A site that mixes lysines and arginines with exposed aromatic rings poses an awkward chemical problem: a binder has to cover greasy surface without stranding the charges beside it. The target here was a peptidase from Caudoviricetes, possibly just one domain of it, and the starting design was an 83-residue minibinder.

Target sequence: MIGLLDMASAMEVTVGWEMFLPAGWMGAYSAMTHSISLLLGMDEVEERSVMAHELGHAHYRHGHSDRGVEWHADKWAAHHLIDKREFFLASKDRPSLEVLADRLNVTPHLASVYIRSFRAPGMFLDFQPVKLQLQAPTYKQVCALAA

Starting binder: SEEAREHFARLHALIDALEARDPELLDRLMEIPTDPDDPEDVDRIIEAIRGLPPEKRRLAVEFFTAMFAGSPDVVERLERLLQ

The predicted pose of the binder on its target:
């Protein structure tokens, strides 16, 4: 978290923790206020993963959410949380995705995003994707729904 | 699949060879961000390779070509560095 908070400061994005977010949300980025909201009570791995995802939105200044926007935020998060040298060491014996994610101290979802981002389907086809809900819609999406 | 295992094994063999022969080069290559969809990352890779002595460029191109095997446009740019 300290390195991610330094990154948030460099982006001039404000970070806050919320007791409540809409059901199913663990974090949100608002382009309107240039701010990140994180759900209180996440464990350390979840908190880092959600924070990095929202920083991905902040990096691109995403004002909406769709499948492509979420992929870019996830890809940004995975590449900032996973060190390439550590990945190749941790994957050398071809572990399951869950074991690999544990070794890398990230969620299985972000580990799978990291693998798929190489666009080398022959390289990592033996890993099965794990579907986790790590991201909530951006503030602009929420504001549009409320209007 | 068997193709994925062979490619993965080849990439790890390259990493092992680099670590044994030139660990400083491996460290430099591992530090470069490697998102093939980010043109700035690809440009950084190209410039980093151009900054290497000619005898080290082949190893760097082999490393990134293996890493980006699914991106033929990136592979083509990398292979031009050896011409």
């Amino acid at each position: 978290m300290i390195g991610l908070l330094d990154m948030a400061s460099a982006m001039e994005v404000t970070v806050g923790w919320e007791m409540f977010l809409p059901a199913g949300w663990m974090g949100a980025y608002s382009a309107m206020t240039h701010s990140i909201s994180l759900l209180l009570g996440m464990d350390e791995v979840e908190e880092r993963s959600v924070m990095a995802h929202e920083l991905g939105h902040a990096h691109y200044r995403h004002g909406h959410s769709d499948r492509g926007v979420e992929w870019h935020a996830d890809k940004w998060a995975a590449h900032h949380l996973i060190d390439k040298r550590e990945f190749f060491l941790a994957s050398k014996d071809r572990p399951s995705l869950e074991v690999l994610a544990d070794r890398l101290n990230v969620t299985p979802h972000l580990a799978s995003v990291y693998i798929r981002s190489f666009r080398a389907p022959g390289m990592f086809l033996d890993f099965q994707p794990v579907k986790l809900q790590l991201q909530a819609p951006t503030y602009k999406q929420v504001c549009a729904l409320a209007a | 699949s068997e193709e994925a295992r062979e490619h993965f094994a080849r990439l790890h063999a390259l990493i092992d060879a680099l670590e044994a022969r030139d660990p400083e080069l491996l460290d430099r290559l591992m530090e470069i961000p490697t998102d093939p969809d980010d043109p700035e990352d690809v440009d950084r890779i190209i410039e980093a390779i151009r900054g290497l002595p000619p005898e080290k460029r082949r190893l760097a191109v082999e490393f990134f070509t293996a890493m980006f095997a699914g991106s033929p446009d990136v592979v083509e740019r990398l292979e031009r560095l050896l011409q």

Every structure and binding outcome below came from computation rather than experiment. Each variant was built from and compared with the parent sequence, the best design up to that point. The starting binder had no reliably modelled position on the target.

## Variant 1: M30F

M30F, in the binder's second helix, was predicted to be neutral. Phe30 lay against target Lys84, Arg85 and Phe88, and its backbone hydrogen-bonded to Lys84. Those contacts brought no overall gain, so the parent sequence kept methionine.

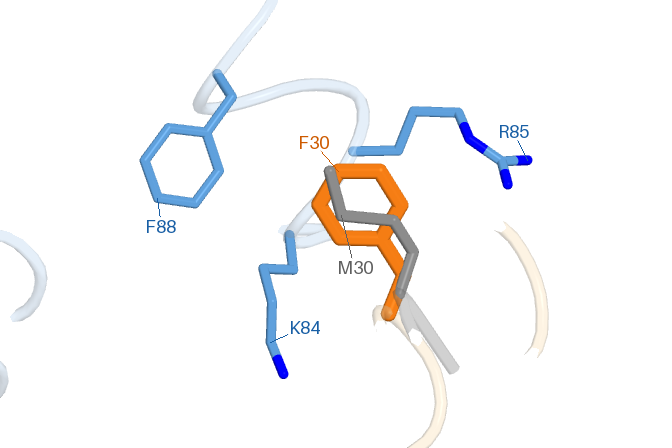
M30F near target Lys84, Arg85 and Phe88, with the old side chain gray, the new one orange and target residues blue. The close-ups each come from a single predicted structure, whose polar contacts are dashed; the description keeps to bonds found in a majority of the models.

## Variant 2: H12N

With H12N, in the first helix, predicted binding was weaker. Asparagine is smaller than histidine and a poorer helix former, but neither sequence docked convincingly, so contacts offered no explanation. His12 stayed.

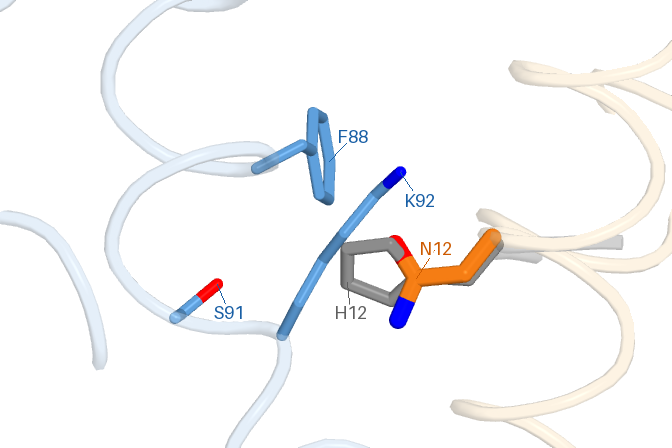
H12N with target Phe88, Ser91 and Lys92.

## Variant 3: D35E

The loop change D35E was predicted to be deleterious. It preserved the negative charge while adding a methylene. The binder's placement was uncertain both before and after, leaving the cause open, and the change was dropped.

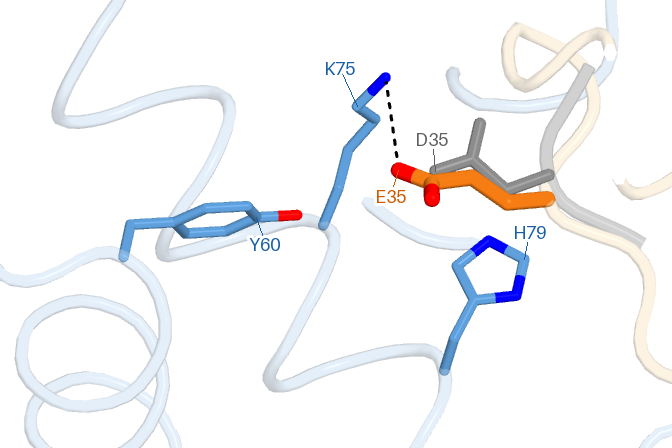
D35E with target Tyr60, Lys75 and His79.

## Variant 4: M30Q

M30Q lowered predicted affinity and was discarded. A polar amide replaced a hydrophobic side chain of similar length in the second helix, and the binder still found no dependable position.

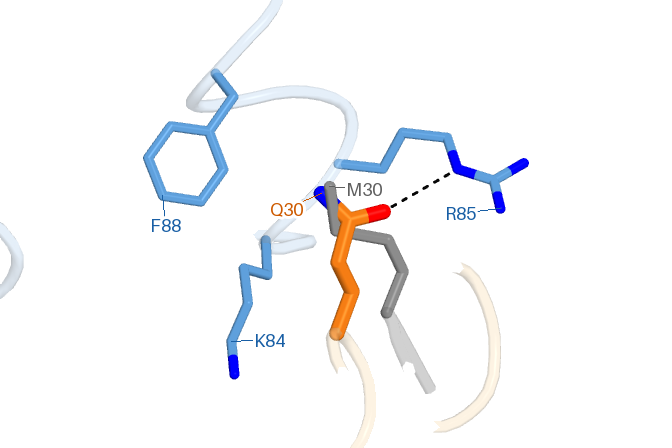
M30Q with target Lys84, Arg85 and Phe88.

## Variant 5: L26Y

The L26Y variant was predicted to bind far better and became the parent sequence. The binder now adopted a defined pose, with Tyr26, in the second helix, resting against target Arg85. Aromatic rings are good partners for arginine, which may have helped, although one contact hardly explained the settling of a whole interface.

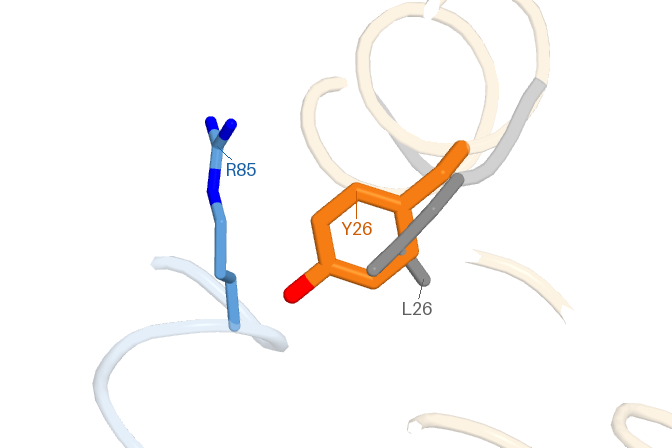
L26Y beside target Arg85, with the old binder superimposed on the new pose.

## Variant 6: D16K, M30F, D35E

Together, D16K, M30F and D35E made predicted binding much weaker. In the parent sequence, Asp16 in the first helix grazed target Lys92, Met30 leaned on Lys84 and Arg85, and Asp35 formed a salt bridge with Lys75 while touching His79. The variant lost that defined pose and was rejected. Placing lysine near lysine could have caused repulsion, but the changes could not be separated.

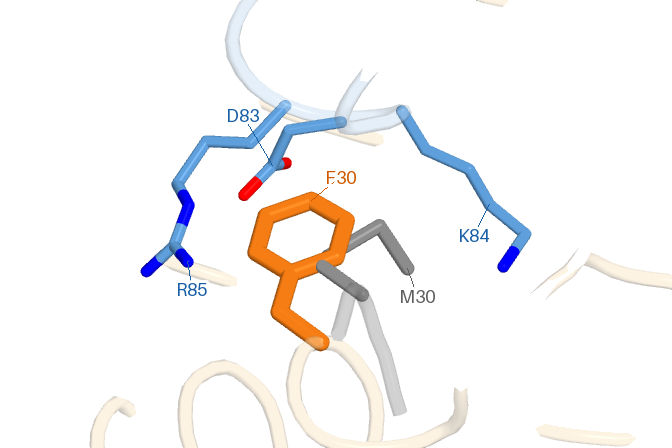
M30F with target Asp83, Lys84 and Arg85, the variant overlaid on the earlier pose.

## Variant 7: M30R, M67Y, F68E

M30R, M67Y and F68E were predicted to be strongly deleterious as a set. Met30 had contacted target Lys84 and Arg85, Met67 in the fourth helix had touched Lys84, Phe88 and Phe118, and Phe68 in the following loop had met Phe118. No reliable docking survived. A cation beside cations and a carboxylate beside a phenyl ring were both plausible liabilities. None of the changes was kept.

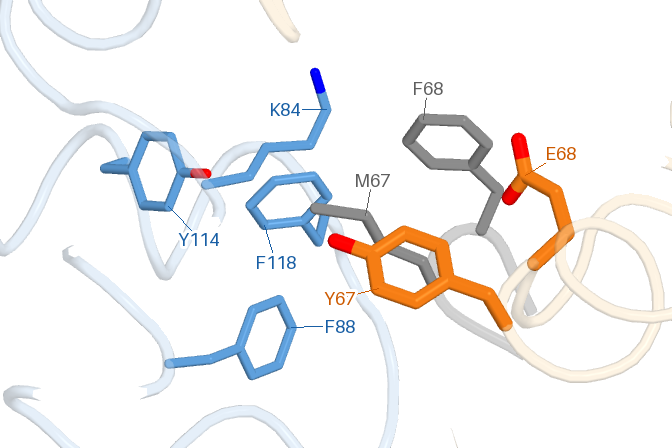
M67Y and F68E with target Lys84, Phe88, Tyr114 and Phe118, the variant overlaid on the earlier pose.

## Variant 8: M30W

Predicted affinity was much lower with M30W. Trp30 reached target Phe88 as well as Lys84 and Arg85, but the binder shifted. Binder Asp41 gained a salt bridge to target Arg119, among other new contacts, while binder Pro33 left target His79 and His80, and binder Thr34 lost its backbone hydrogen bond to His79. The indole was probably too bulky for the original arrangement, and Met30 remained.

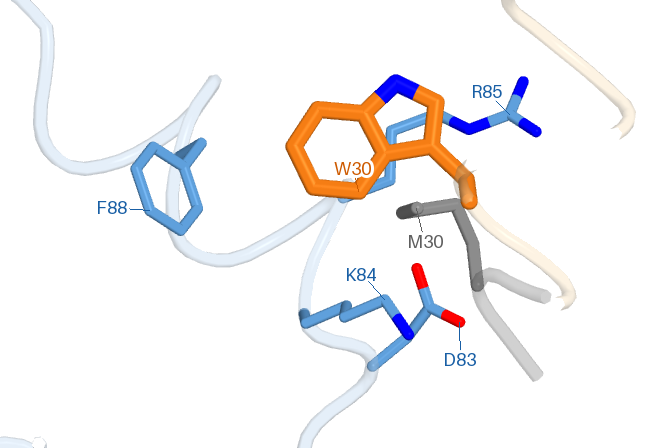
M30W with target Asp83, Lys84, Arg85 and Phe88.

## Variant 9: Y26Q, M30I, T34Q

The combination of Y26Q, M30I and T34Q was predicted to bind far worse. It removed the ring beside target Arg85, put a branched side chain beside Lys84 and Arg85, and replaced a loop threonine that had hydrogen-bonded to His79 and Lys84. The placement became uncertain, with no single change identifiable as the cause, and the parent sequence stood.

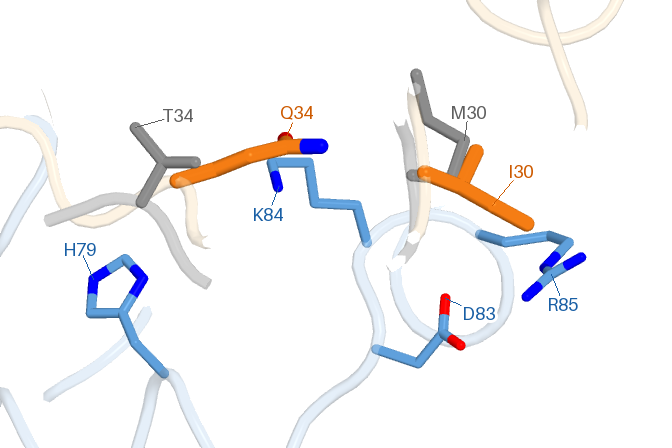
M30I and T34Q with target His79, Asp83, Lys84 and Arg85, the variant overlaid on the earlier pose.

## Variant 10: D38N

D38N left predicted binding essentially unchanged and was not adopted. Asp38, in the binder's loop, had hydrogen-bonded to target Tyr60 and lain against it, whereas Asn38 only brushed it. Meanwhile, binder Ala4 and Leu11 picked up target Met123 and Phe124, respectively. Either the hydrogen bond mattered little or those gains offset its loss.

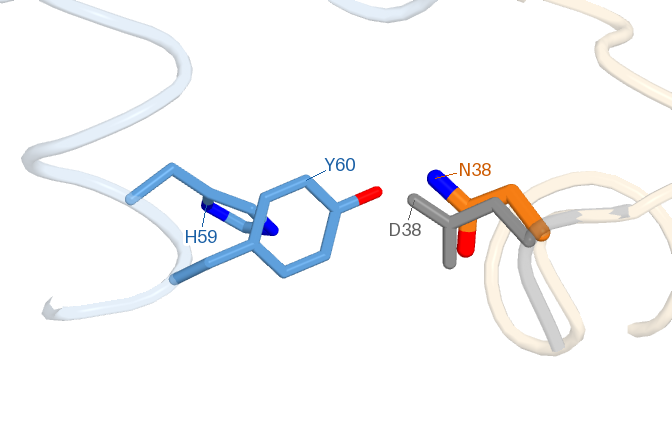
D38N with target His59 and Tyr60.

## Variant 11: D37F

At the neighbouring loop position, D37F was predicted to be highly deleterious. Asp37 had formed salt bridges with target Lys75 and Arg119, which phenylalanine could not replace, and the binder no longer docked convincingly. This suggested that the carboxylate anchored the loop, so Asp37 was retained.

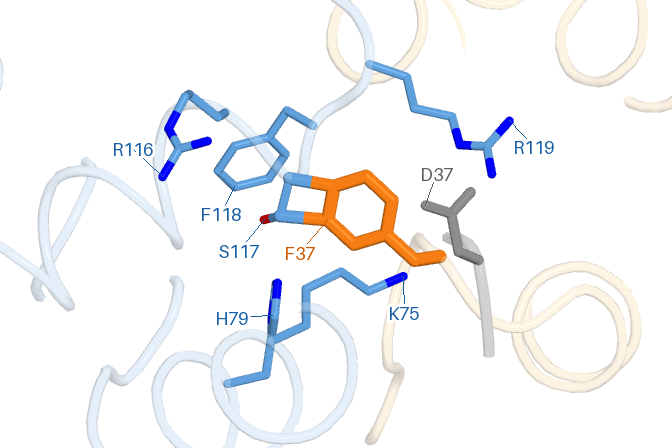
D37F with target Lys75, His79, Arg116, Ser117, Phe118 and Arg119.

## Variant 12: F8A, L52F, M67L

F8A, L52F and M67L jointly raised predicted affinity, and all entered the parent sequence. In the first helix, Phe8 had touched target Phe88, Ser91 and Phe124, while Ala8 sat against Met123. Leu67 kept target Phe88 and Phe118 but gave up Lys84. Binder loop position 52 made no consistent target contact either way.

Elsewhere, binder Leu11 moved from target Phe88 to Phe124, Met30 reached Phe88, and Asp37 gained a hydrogen bond to Trp71. The hydrophobic surfaces may have fitted together better, though no individual change could be credited.

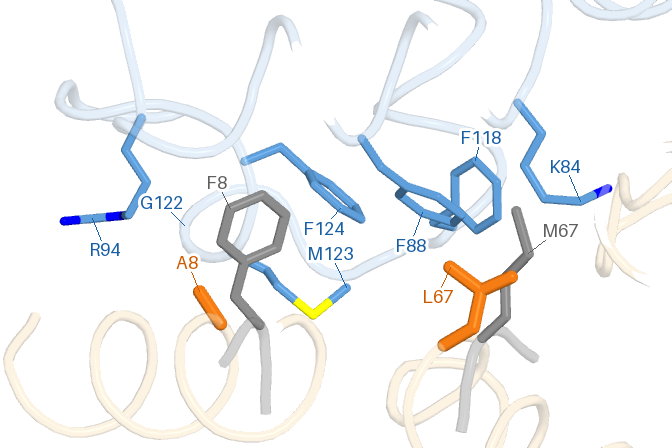
M67L and F8A with target Lys84, Phe88, Arg94, Phe118, Gly122, Met123 and Phe124.

## Variant 13: A69P

A69P was predicted to be beneficial and was carried forward. Ala69, in the loop after the fourth helix, had no persistent partner, whereas Pro69 nestled against target Met123. Proline's nonpolar ring suits a methionine neighbour, and its restricted backbone may also have steadied the loop.

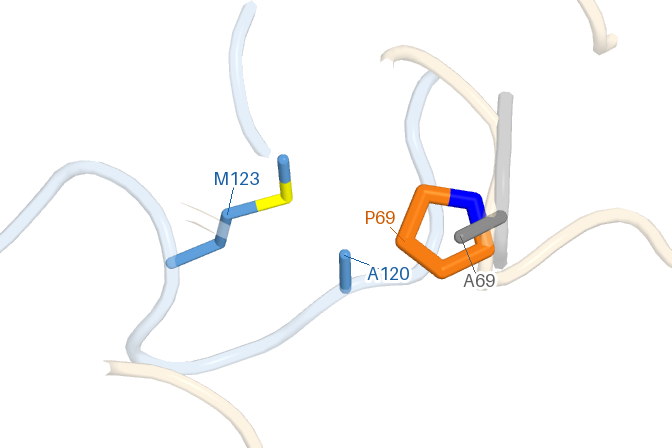
A69P with target Ala120 and Met123.

## Variant 14: Y26G

Y26G gave weaker predicted binding, so tyrosine stayed. By now Tyr26 only skimmed target Arg85, as did Gly26. Binder Glu19 gained a salt bridge to Arg85, while binder Asp37 lost contact with target Ser117. These differences explained little. Tyrosine may have supported the binder's own structure, and glycine tends to destabilize helices.

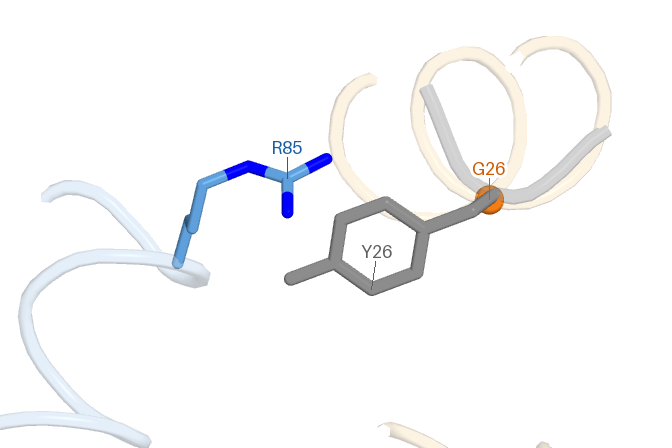
Y26G with target Arg85.

## Variant 15: G70W

The binder was predicted to bind much worse with G70W. Gly70, in a loop, had lightly touched target Phe118, Arg119 and Ala120, but Trp70 only grazed Arg119 in a shifted pose. Binder Thr34, Asp35 and Thr65 found new contacts, while its first helix lost contacts with target Gly122, Arg94 and Phe124. The loop probably needed glycine's small size or backbone freedom, and Gly70 was kept.

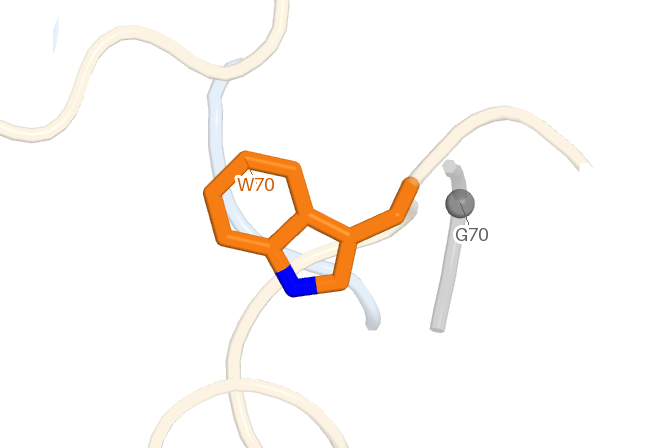
G70W with the old binder superimposed on the new pose and no target residue close enough to draw.

## Variant 16: P36L

Predicted affinity fell with P36L, which was not kept. Pro36 had rested on target Ser117 and Phe118. Leu36 instead touched Arg119 and made backbone hydrogen bonds to Ser117 and Arg119, but neighbouring Asp37 lost its hydrogen bonds to target Trp71 and Lys75. Proline had probably held the loop in a shape that positioned that aspartate.

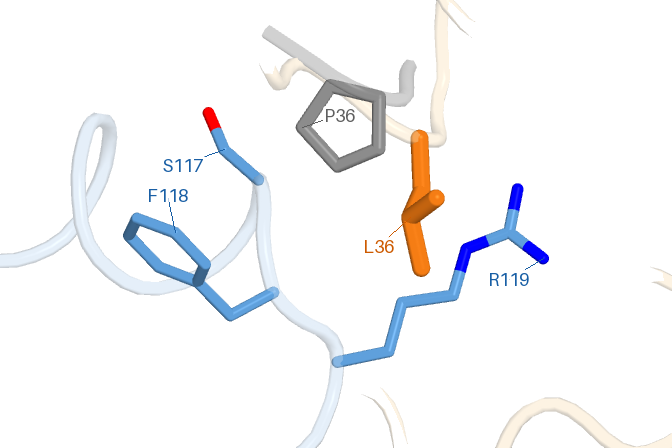
P36L with target Ser117, Phe118 and Arg119.

## Variant 17: A8Q, T34D, D35E

Combining A8Q, T34D and D35E was predicted to be severely deleterious. Each looked attractive locally: Gln8 added hydrogen bonds to target Arg94 and the Ser91 backbone, Asp34 added a salt bridge to Lys84, and Glu35 preserved the one to Lys75. However, binder Leu11 lost target Met123, and Asp37 lost its hydrogen bonds to target Trp71 and Lys75. Those losses may have outweighed the gains, and the whole set was rejected.

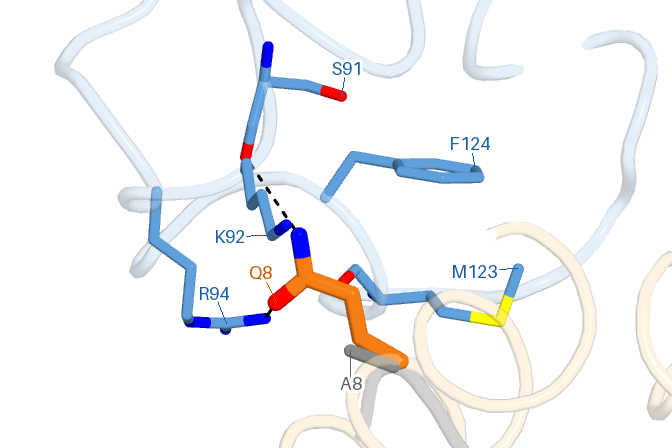
A8Q with target Ser91, Lys92, Arg94, Met123 and Phe124.

## Variant 18: A8I

With A8I, predicted binding was far weaker. Ile8 touched target Phe124 instead of Met123, and binder Leu11 lost contact with both. In this parent sequence, a larger, branched side chain probably kept Leu11 from seating properly, so alanine remained.

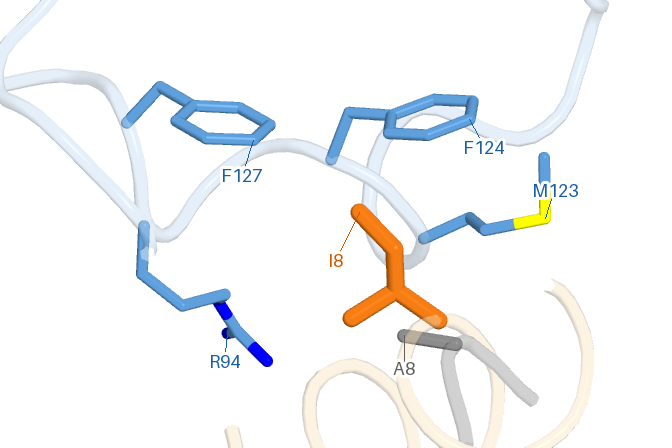
A8I with target Arg94, Met123, Phe124 and Phe127.

## Variant 19: D35I

D35I resulted in lower predicted affinity and was set aside. Ile35 lay against target Lys75 and His79 but could not form aspartate's salt bridge. Binder Asp37 also lost its hydrogen bonds to target Trp71 and Lys75 and its contact with Ser117. Since glutamate had also been unfavorable in the starting design, both charge and short length may have mattered here.

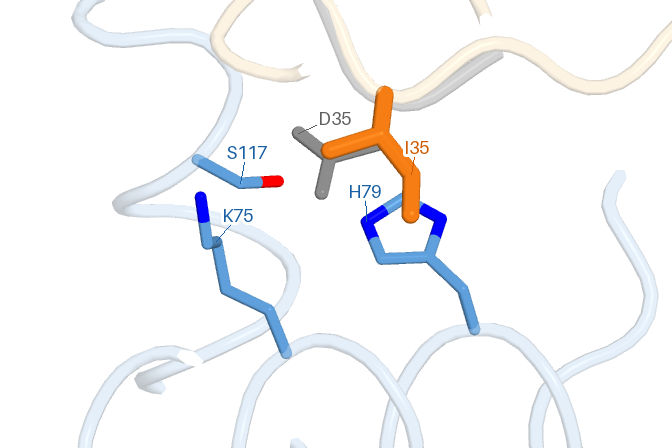
D35I with target Lys75, His79 and Ser117.

## What the predictions favored

The best design carried F8A, L26Y, L52F, M67L and A69P. It was predicted to bind far better than the starting design, with a confidently modelled interface.

Final binder: SEEAREHAARLHALIDALEARDPELYDRLMEIPTDPDDPEDVDRIIEAIRGFPPEKRRLAVEFFTALFPGSPDVVERLERLLQ

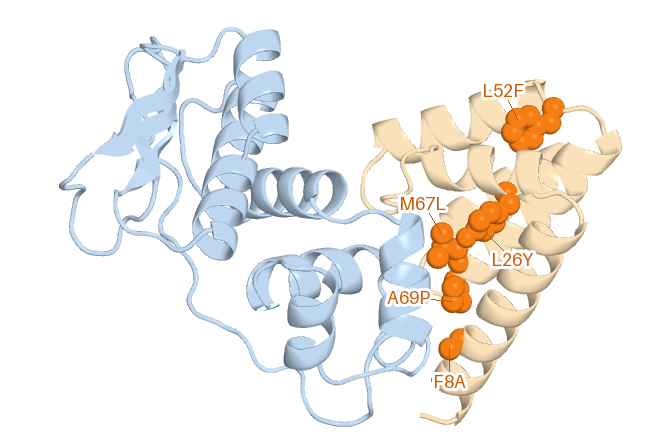
The final complex, with the target pale blue, the binder pale orange and side chains differing from the start shown as orange spheres.

The predictions favored short acidic side chains facing the target's positive charges. Binder Asp37 paired with target Lys75 and Arg119 and hydrogen-bonded to Trp71, while Asp35 also engaged Lys75, and Pro36 appeared to shape the loop between them. Binder Asp16 and Asp27 formed salt bridges with target Lys92 and Arg85, respectively, though neither was tested alone.

The nonpolar surface called for a close fit. Binder Leu11, His12, Ile15, Met30, Phe63 and Leu67 surrounded target Phe88; Pro36, Leu67 and Phe68 covered Phe118; and His7, Ala8, Leu11 and Pro69 met Met123. The preferred choices were a small residue at binder position 8, flexible methionine at 30, proline at 69 and glycine at 70, along with tyrosine at 26 despite its marginal final contact.

The models argued against tryptophan at binder positions 30 or 70, isoleucine at 8, and hydrophobic replacements for Asp35 or Asp37. New contacts were generally a poor trade when they came with a displaced Leu11 or Asp37.